The starting design is a 78-residue minibinder with three helices, modelled against thioredoxin from a Bacteroidales bacterium.

Target sequence: MGGILRKKSIFSLIVIFSVLVSNARELGKKNKYIHPTIESDSVFQNAILLQRYVVVDFWAVWCKPCQLFLPEYEEIAKKFYKKVGFYKLDIDKCQATAQEYDVKMIPVIIIFKNGKEAKRYVGLTAKERIMFDLEEIMKMK

Starting binder: MDEELKRQFQAAAERIVAKMPVDPDMTDEDRSESASNNFERLYKGKFESEEEFEENKRFVVEAMKRLHREKLRRLAAA

Backbone model:
């Protein structure tokens, strides 16, 4: 029984990992520099898997500081979009991901390299700091 | 390694690579590291043994690398 239940649990994770990706609004509209908002955990997982550098802005519709940061996030994305995938992630729709990365207060910006967190910023952070750290991360290795 | 699990991982990898843009700047080392990091994040502690975990991780990492390269070759030829 344990082996059968464990295989079903692994199978459920494989399905989440691969097949039930919702593509509705995420594929419908484009910002030139920032990808559509991530609204499912599986889309997040695929983004950080398939791109060398990914930056995710963890936000929610009700978060005023998150909205104030958006123009600065767009300036960062404009500078780096050719080499870095920029996303926003709705924490109300991606609760498992928010929990996994211990995102308790927003905004949070996380830089990923090859699927692993390289740097994070909690609260409003000056775009110049984030831009500098991105350049340093991209020079390494 | 469980043959049904192998088929499921292979099918999952194929669907992911088919649906998502792949980063043409990733090296094989980048692909291995990314796939390994992702597998560890999702499945650590989910297998009955460390040996089973490592065996499945190795399979998925190699599958992702191969499928990624194949997609890039197809795009370059088109």
């Amino acid at each position: 029984m344990g082996g059968i239940l464990r295989k079903k649990s692994i199978f459920s994770l494989i399905v989440i990992f691969s097949v039930l990706v919702s593509n509705a609004r995420e594929l419908g509209k484009k910002n030139k520099y920032i990808h559509p908002t991530i609204e499912s955990d599986s889309v997040f997982q695929n983004a950080i898997l398939l791109q060398r550098y990914v930056v995710v802005d963890f936000w929610a519709v009700w978060c005023k500081p998150c909205q104030l940061f958006l123009p600065e996030y767009e300036e960062i994305a404009k500078k780096f979009y050719k080499k870095v995938g920029f996303y926003k992630l709705d924490i109300d729709k991606c609760q498992a991901t928010a929990q996994e990365y211990d995102v308790k207060m927003i905004p949070v910006i996380i830089i990923f390299k090859n699927g692993k967190e390289a740097k994070r910023y909690v609260g409003l952070t000056a775009k110049e700091r984030i831009m500098f750290d991105l350049e340093e991360i991209m020079k390494m290795k | 390694m469980d043959e049904e699990l192998k088929r499921q991982f292979q099918a999952a990898a194929e669907r992911i690579v088919a649906k998502m843009p792949v980063d043409p700047d990733m090296t094989d080392e980048d692909r291995s590291e990314s796939a390994s990091n992702n597998f560890e994040r999702l499945y650590k502690g989910k297998f009955e043994s460390e040996e089973e975990f490592e065996e499945n991780k190795r399979f998925v990492v190699e599958a992702m690398k191969r499928l990624h390269r194949e997609k890039l070759r197809r795009l370059a030829a088109a």

The binder's first helix lies along a hydrophobic stretch of the target that includes Ile10, Phe11, Ile14 and Phe17. The following loop runs past target Leu50, Gln51 and Arg52, and the second helix reaches target Leu49, Glu100 and Asn114. All structures and mutation effects here are computed rather than measured.

## Candidate 1: positions 29 and 42

Mutating binder Glu29 to Lys and Leu42 to Phe gives a far weaker predicted binder than the start. Both sit in helix 2. Lys29 grazes target Lys141, where glutamate had no steady partner. Phe42 keeps leucine's contact with target Phe17 and adds Gln45, but binder Arg41 stops packing against target Glu100. The larger ring may disturb its neighbour, though either mutation could be responsible.

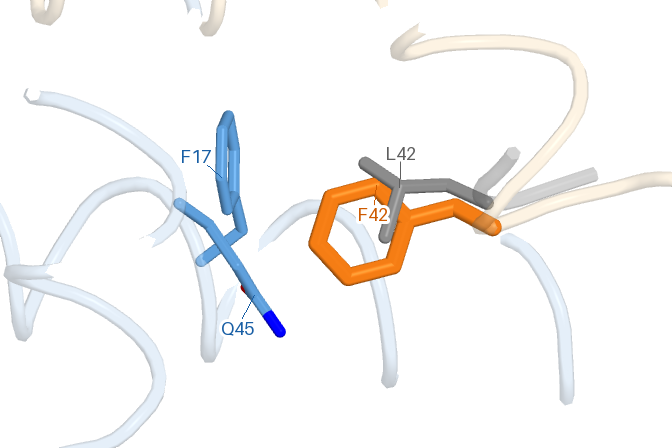
Leu42 to Phe, with the old side chain gray, the new one orange, and target Phe17 and Gln45 blue. Throughout, dashed lines are the polar contacts of just the one model drawn; only those that persist from model to model count as bonds in the text.

## Candidate 2: positions 21 and 64

Next come Pro21 to Ile and Met64 to Phe. The predicted verdict is an improved binder, and both carry forward. In the loop, proline only brushes target Leu50, while Ile21 takes over binder Asp23's backbone hydrogen bond to it and rests against target Gln51. Asp23 now forms salt bridges with target Arg52 and Lys83. In helix 3, Phe64 gives up methionine's contact with target Leu49. Gaining a backbone NH, which proline lacks, plausibly helps, but the mutations are not tested separately.

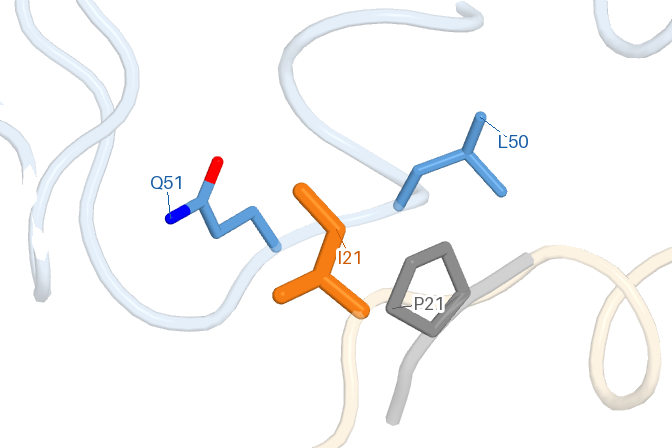
Pro21 to Ile beside target Leu50 and Gln51, with the old binder overlaid on the new pose.

## Candidate 3: position 38

If Asn38 is mutated to Val, binding is likely to be much poorer. Both side chains touch target Leu49 from helix 2, but binder Arg41 loses its packing against target Gln45 and Ile48. Valine branches close to the backbone, which may sit awkwardly in this helix.

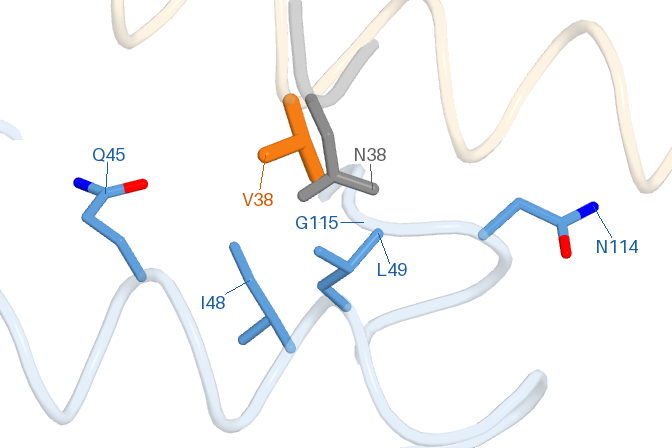
Asn38 to Val near target Gln45, Ile48 and Leu49.

## Candidate 4: positions 34 and 38

With Ser34 to Ala and Asn38 to Arg, the design is predicted to bind far less tightly than the best so far. These helix 2 positions keep their respective partners, target Asn114 and Leu49. Despite gains elsewhere, binder Met26 stops packing against target Arg52, as does binder Arg41 against target Gln45. The contacts do not readily explain so large a drop.

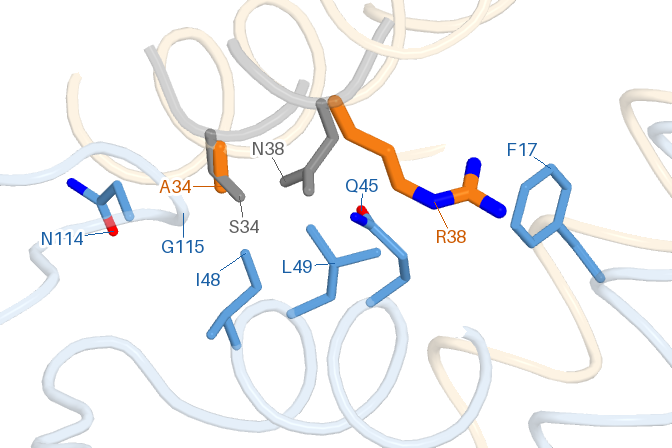
Ser34 to Ala and Asn38 to Arg near target Leu49 and Asn114.

## Candidate 5: positions 41 and 46

For Arg41 to Lys with Lys46 to Ile, the prediction in a word is worse, and by a lot. Binder Arg41 reaches from helix 2 to target Gln45, Ile48, Glu100 and the Gly115 backbone, while the loop's Lys46 just skims target Leu13. The mutant cannot be placed reliably. Lysine keeps arginine's charge but may be unable to replace its fan of hydrogen bonds.

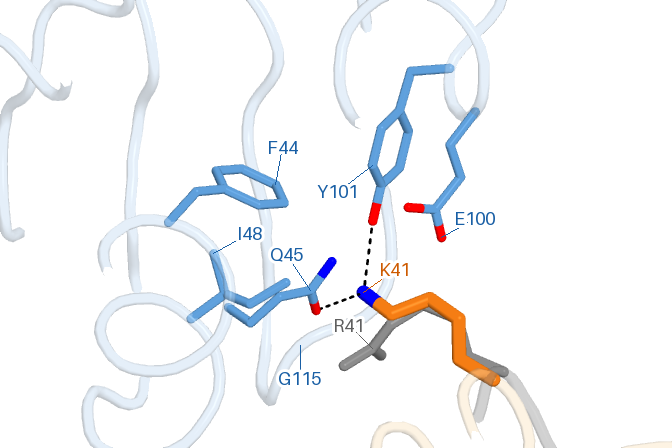
Arg41 to Lys among target Gln45, Ile48, Glu100 and Gly115.

## Candidate 6: positions 37 and 41

The variant with Asn37 to Asp and Arg41 to His is modelled as a severely compromised binder, with no dependable pose. In helix 2, Asn37 hydrogen-bonds to the backbone of target Asn114 and leans on target Lys116. Aspartate lacks its donor group, and histidine lacks arginine's reach, so either could hurt.

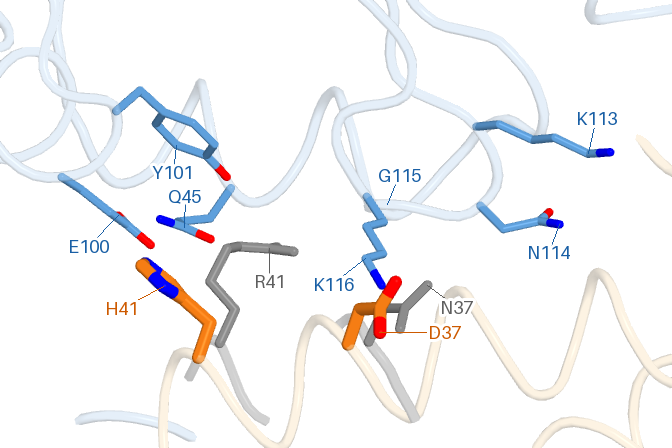
Asn37 to Asp and Arg41 to His, overlaid on the earlier pose near target Glu100, Asn114 and Lys116.

## Candidate 7: positions 19 and 20

Building Lys19 to Trp and Met20 to Val into the best design so far yields a much weaker predicted binder. At the end of helix 1, tryptophan trades a glancing contact with target Leu50 for packing against Ser22, Ala24 and Arg25. Val20 loses methionine's hold on target Leu50, and the binder loop sheds Ile21's backbone bond and Asp23's salt bridges. The new contacts apparently cannot make up for this.

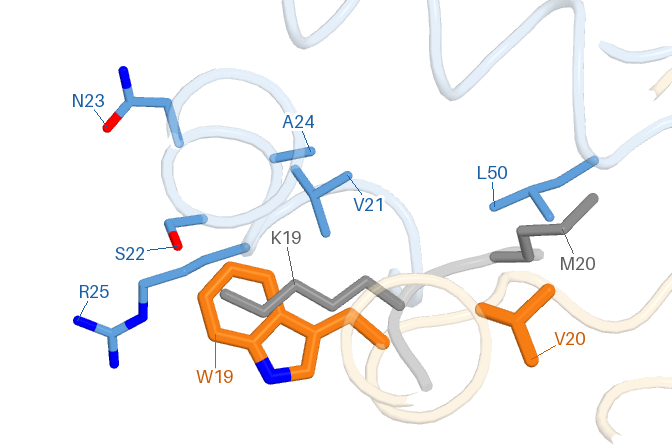
Lys19 to Trp and Met20 to Val near target Ser22, Arg25 and Leu50, with the old binder overlaid on the new pose.

## Candidate 8: positions 41 and 43

Here the mutations are Arg41 to Tyr and Tyr43 to Gln. The computed verdict is a badly impaired binder whose placement is uncertain. A stiff, neutral ring probably cannot reproduce Arg41's polar contacts, and glutamine removes the aromatic surface that helix 2 lays against target Leu13.

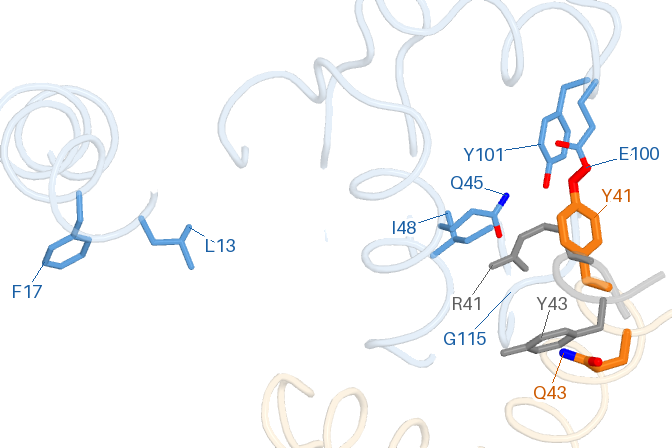
Arg41 to Tyr and Tyr43 to Gln with target Leu13, Gln45 and Glu100.

## Candidate 9: positions 33 and 52

If Glu33 and Glu52 both change to Gln, binding is expected to be poorer. In helix 2, Gln33 still touches target Asn114 but loses the hydrogen bond. In helix 3, Gln52 loses a salt bridge to target Arg6. Either missing negative charge could explain the decline.

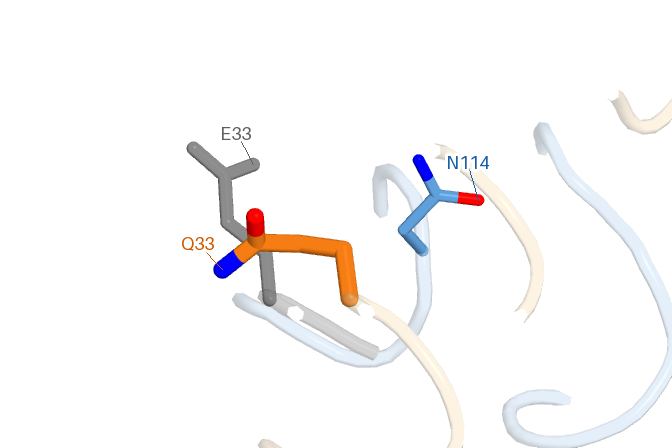
Glu33 to Gln beside target Asn114.

## Candidate 10: positions 41 and 42

With Arg41 to Asn and Leu42 to Lys, the modelled complex holds together far less tightly. The short Asn41 retains only the hydrogen bond to target Gln45. Lys42 loses leucine's packing against target Phe17 and Gln45, suggesting that a charged side chain fits this partly oily patch poorly.

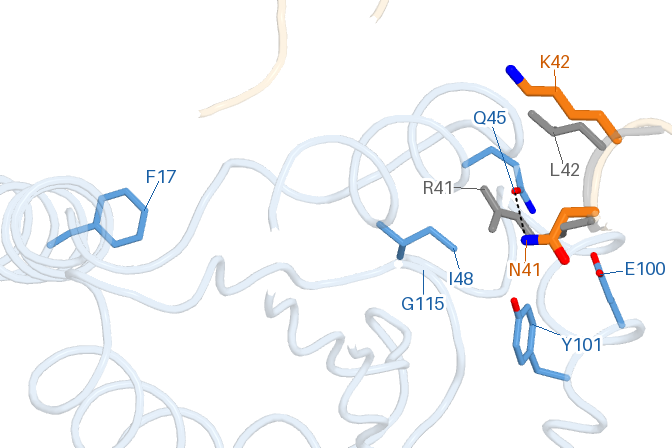
Arg41 to Asn and Leu42 to Lys near target Phe17, Gln45 and Glu100.

## Candidate 11: positions 21 and 23

Ile21 to His with Asp23 to Gln is, in short, predicted to be far worse. No trustworthy pose emerges. The pair removes both the hydrophobic side chain against target Gln51 and the charge that pairs with target Arg52 and Lys83, which may unmoor the loop.

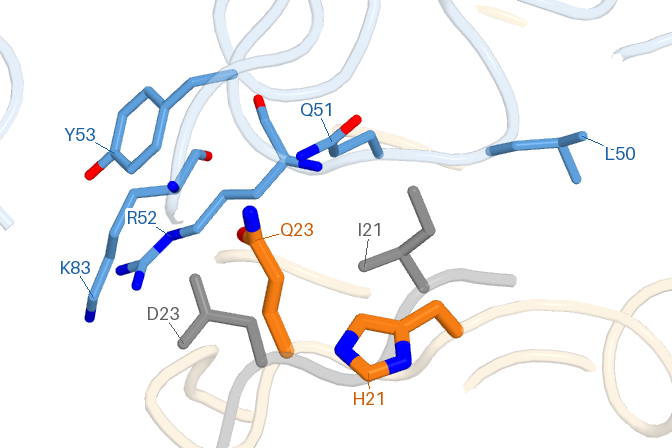
Ile21 to His and Asp23 to Gln, overlaid on the earlier pose by target Gln51, Arg52 and Lys83.

## Candidate 12: position 21

Ile21 to Arg behaves in the prediction as a heavily compromised binder. The backbone bond to target Leu50 and the packing against Gln51 give way to faint contacts with those residues, Tyr81 and Lys82. Binder Asp23 also loses its salt bridge to target Lys83. A positive charge may be unwelcome on this already basic surface.

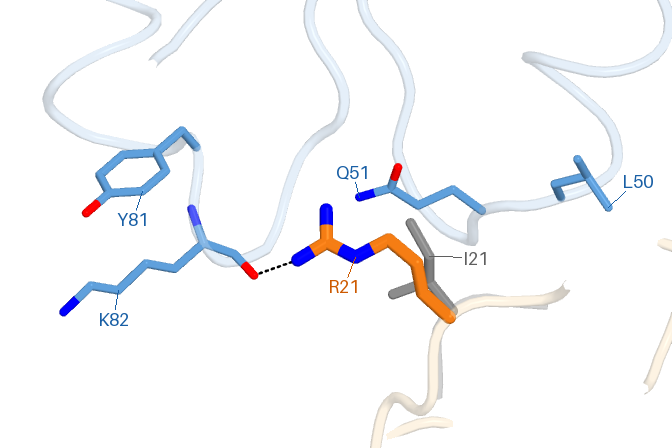
Ile21 to Arg near target Leu50, Gln51, Tyr81 and Lys82.

## Candidate 13: positions 20 and 34

Adding Met20 to Gly and Ser34 to Ala to the best design so far makes a stronger predicted binder, and both carry forward. Alanine, a good helix former, keeps serine's contact with target Asn114 and adds hydrophobic Leu49. Gly20 has little of methionine's contact with target Leu50, but binder Ile16 now packs there. Binder Ile21 loses its backbone bond, while Asp23 exchanges its salt bridges for contact with target Gln51 and a hydrogen bond to the target's Arg52 backbone. Glycine's flexibility may let the loop resettle.

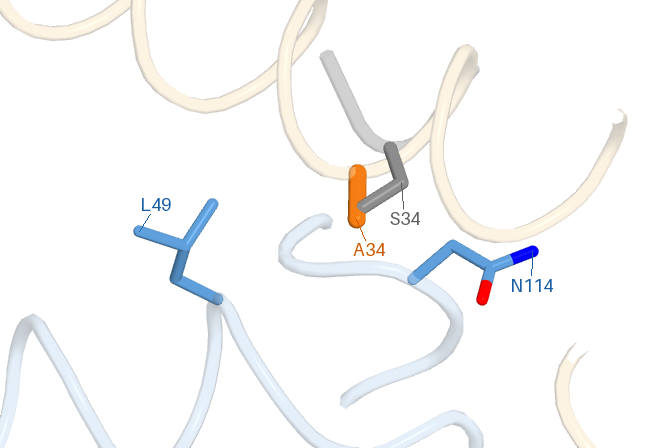
Ser34 to Ala beside target Leu49 and Asn114.

## Candidate 14: positions 1 and 15

For Met1 to Val and Arg15 to Ala, the predicted verdict is a greatly impaired binder. Position 1, at the binder's tip, has no steady target contact in either form. In helix 1, Ala15 loses only arginine's light touch on target Ser18. The contacts leave this drop unexplained.

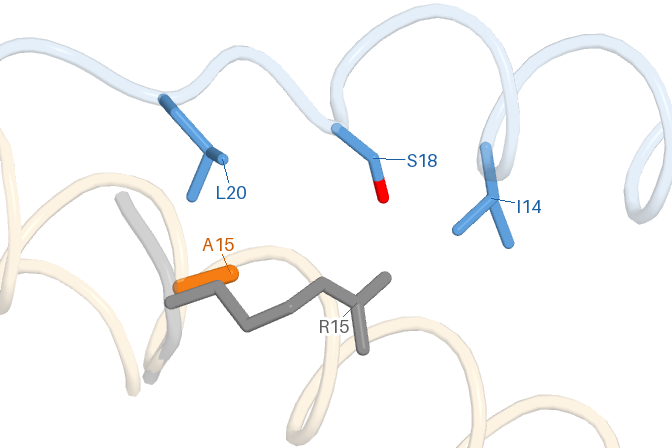
Arg15 to Ala near target Ile14, Ser18 and Leu20.

## Candidate 15: position 37

If Asn37 is mutated to His, binding is likely to be comparable. Histidine can also donate a hydrogen bond, and it preserves both the bond to the target's Asn114 backbone and the packing against Lys116. With no clear gain, the binder keeps Asn37.

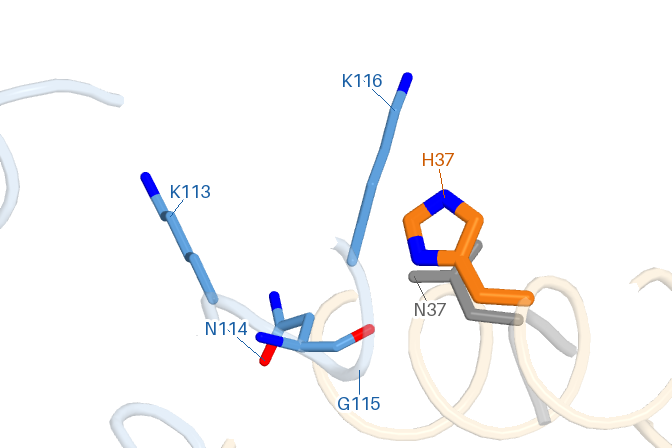
Asn37 to His beside target Asn114 and Lys116.

## Candidate 16: positions 25 and 41

With Asp25 to Glu and Arg41 to Gln, predicted binding is much looser than in the best design so far. In the loop, Glu25 keeps the backbone hydrogen bond to target Arg52 but loses the packing and salt bridge with Lys83. Gln41 touches target Glu100 and Tyr101, with a neutral hydrogen bond replacing the salt bridge to Glu100. Each mutation thus removes a charge pair, and either may matter.

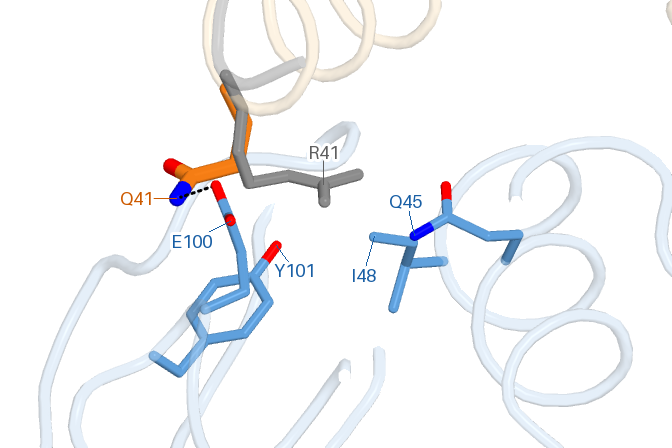
Arg41 to Gln near target Glu100 and Tyr101.

## Candidate 17: positions 33 and 41

Summed up briefly, the prediction for Glu33 to Pro with Arg41 to Ile is much worse. The original residues bond to target Asn114 and Glu100 respectively, whereas the mutant has no reliable placement. Proline may distort helix 2, and isoleucine cannot form a salt bridge.

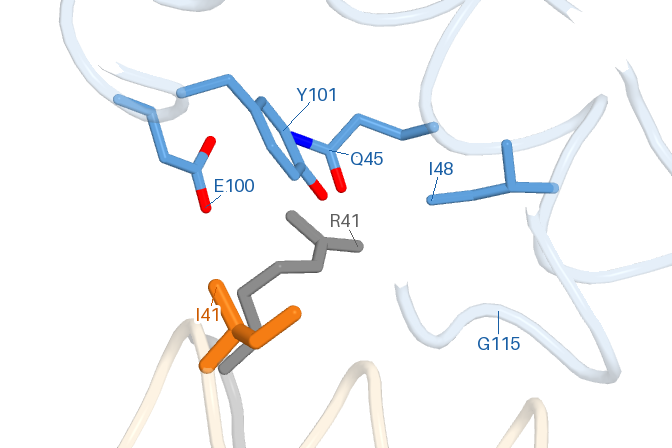
Arg41 to Ile, overlaid on the earlier pose near target Gln45, Ile48 and Glu100.

## Candidate 18: positions 2 and 33

The variant with Asp2 to Glu and Glu33 to Asn comes out as a compromised binder in the prediction. Near the binder's tip, Glu2 gains only a faint contact with target Lys7. Asn33 touches target Asn114 without the hydrogen bond, and binder Asn37 slips off target Lys116. As in candidate 9, glutamate's bond may matter, though neither candidate isolates it.

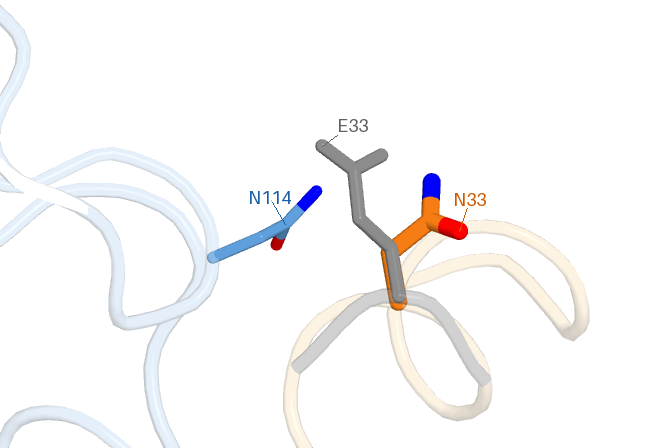
Glu33 to Asn beside target Asn114.

## Candidate 19: position 38

Made alone on the best design so far, Asn38 to Arg gives the stronger predicted binder and is kept. Position 38 still rests against target Leu49, so the benefit may be indirect. Binder Arg15 and Ile16 engage target Ser18, and binder Arg41 gains target Ile48 while losing its salt bridge to Glu100. Binder Ile16 and Asn37 also leave target Leu49 and Lys116, respectively.

This sequence differs from candidate 4 only in having glycine instead of methionine at position 20. Whether Ala34 and Arg38 pay off together therefore appears to depend on the loop.

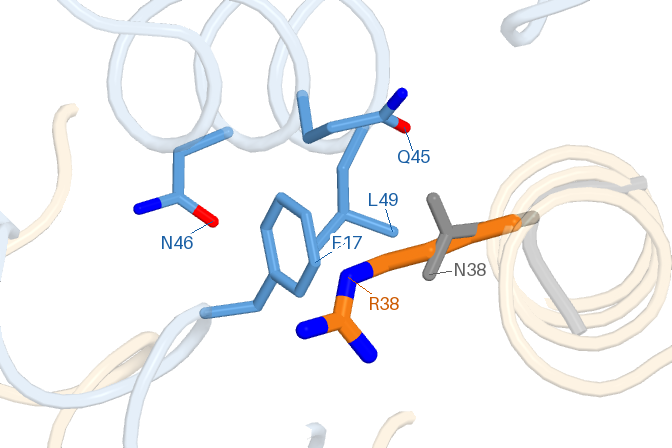
Asn38 to Arg among target Phe17, Gln45, Asn46 and Leu49.

## What this target wants

Candidate 19 is the best design overall, with a confidently modelled interface and far better predicted binding than the start. It carries Met20 to Gly, Pro21 to Ile, Ser34 to Ala, Asn38 to Arg and Met64 to Phe.

Final binder: MDEELKRQFQAAAERIVAKGIVDPDMTDEDRSEAASNRFERLYKGKFESEEEFEENKRFVVEAFKRLHREKLRRLAAA

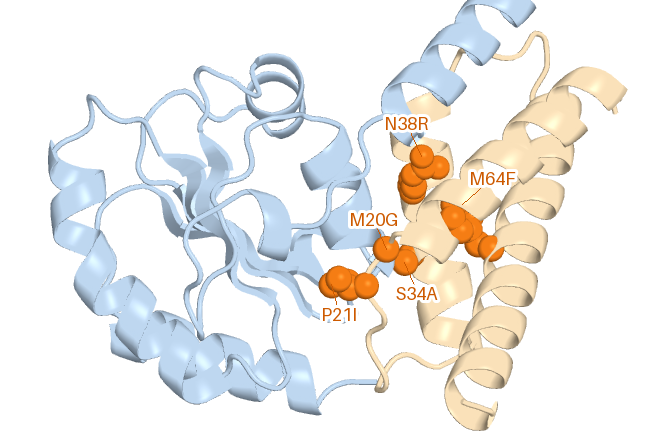
The final complex, with the target pale blue, the binder pale orange and the side chains that differ from the start as orange spheres.

The predictions favor a binder that covers the target's hydrophobic stretch from Ile10 to Phe17 with nonpolar and aromatic side chains, here Leu5, Phe9, Leu42 and Tyr43. Around target Leu49 they favor a small Ala34 and a long Arg38, provided the loop has Gly20, and binder Phe64 also packs there in the final model. The loop does best with hydrophobic Ile21 against target Gln51 and aspartates at 23 and 25 by target Arg52 and Lys83.

On helix 2, the predictions favor Glu33 and a hydrogen-bond donor at 37, Asn or His, facing target Asn114, plus Arg41 reaching target Gln45, Ile48 and Gly115. Every candidate replacing Arg41 fares far worse, although each carries a second mutation. The clearest things to avoid are arginine at 21 and valine at 38, and removing Arg41 or the acidic contact residues looks risky too.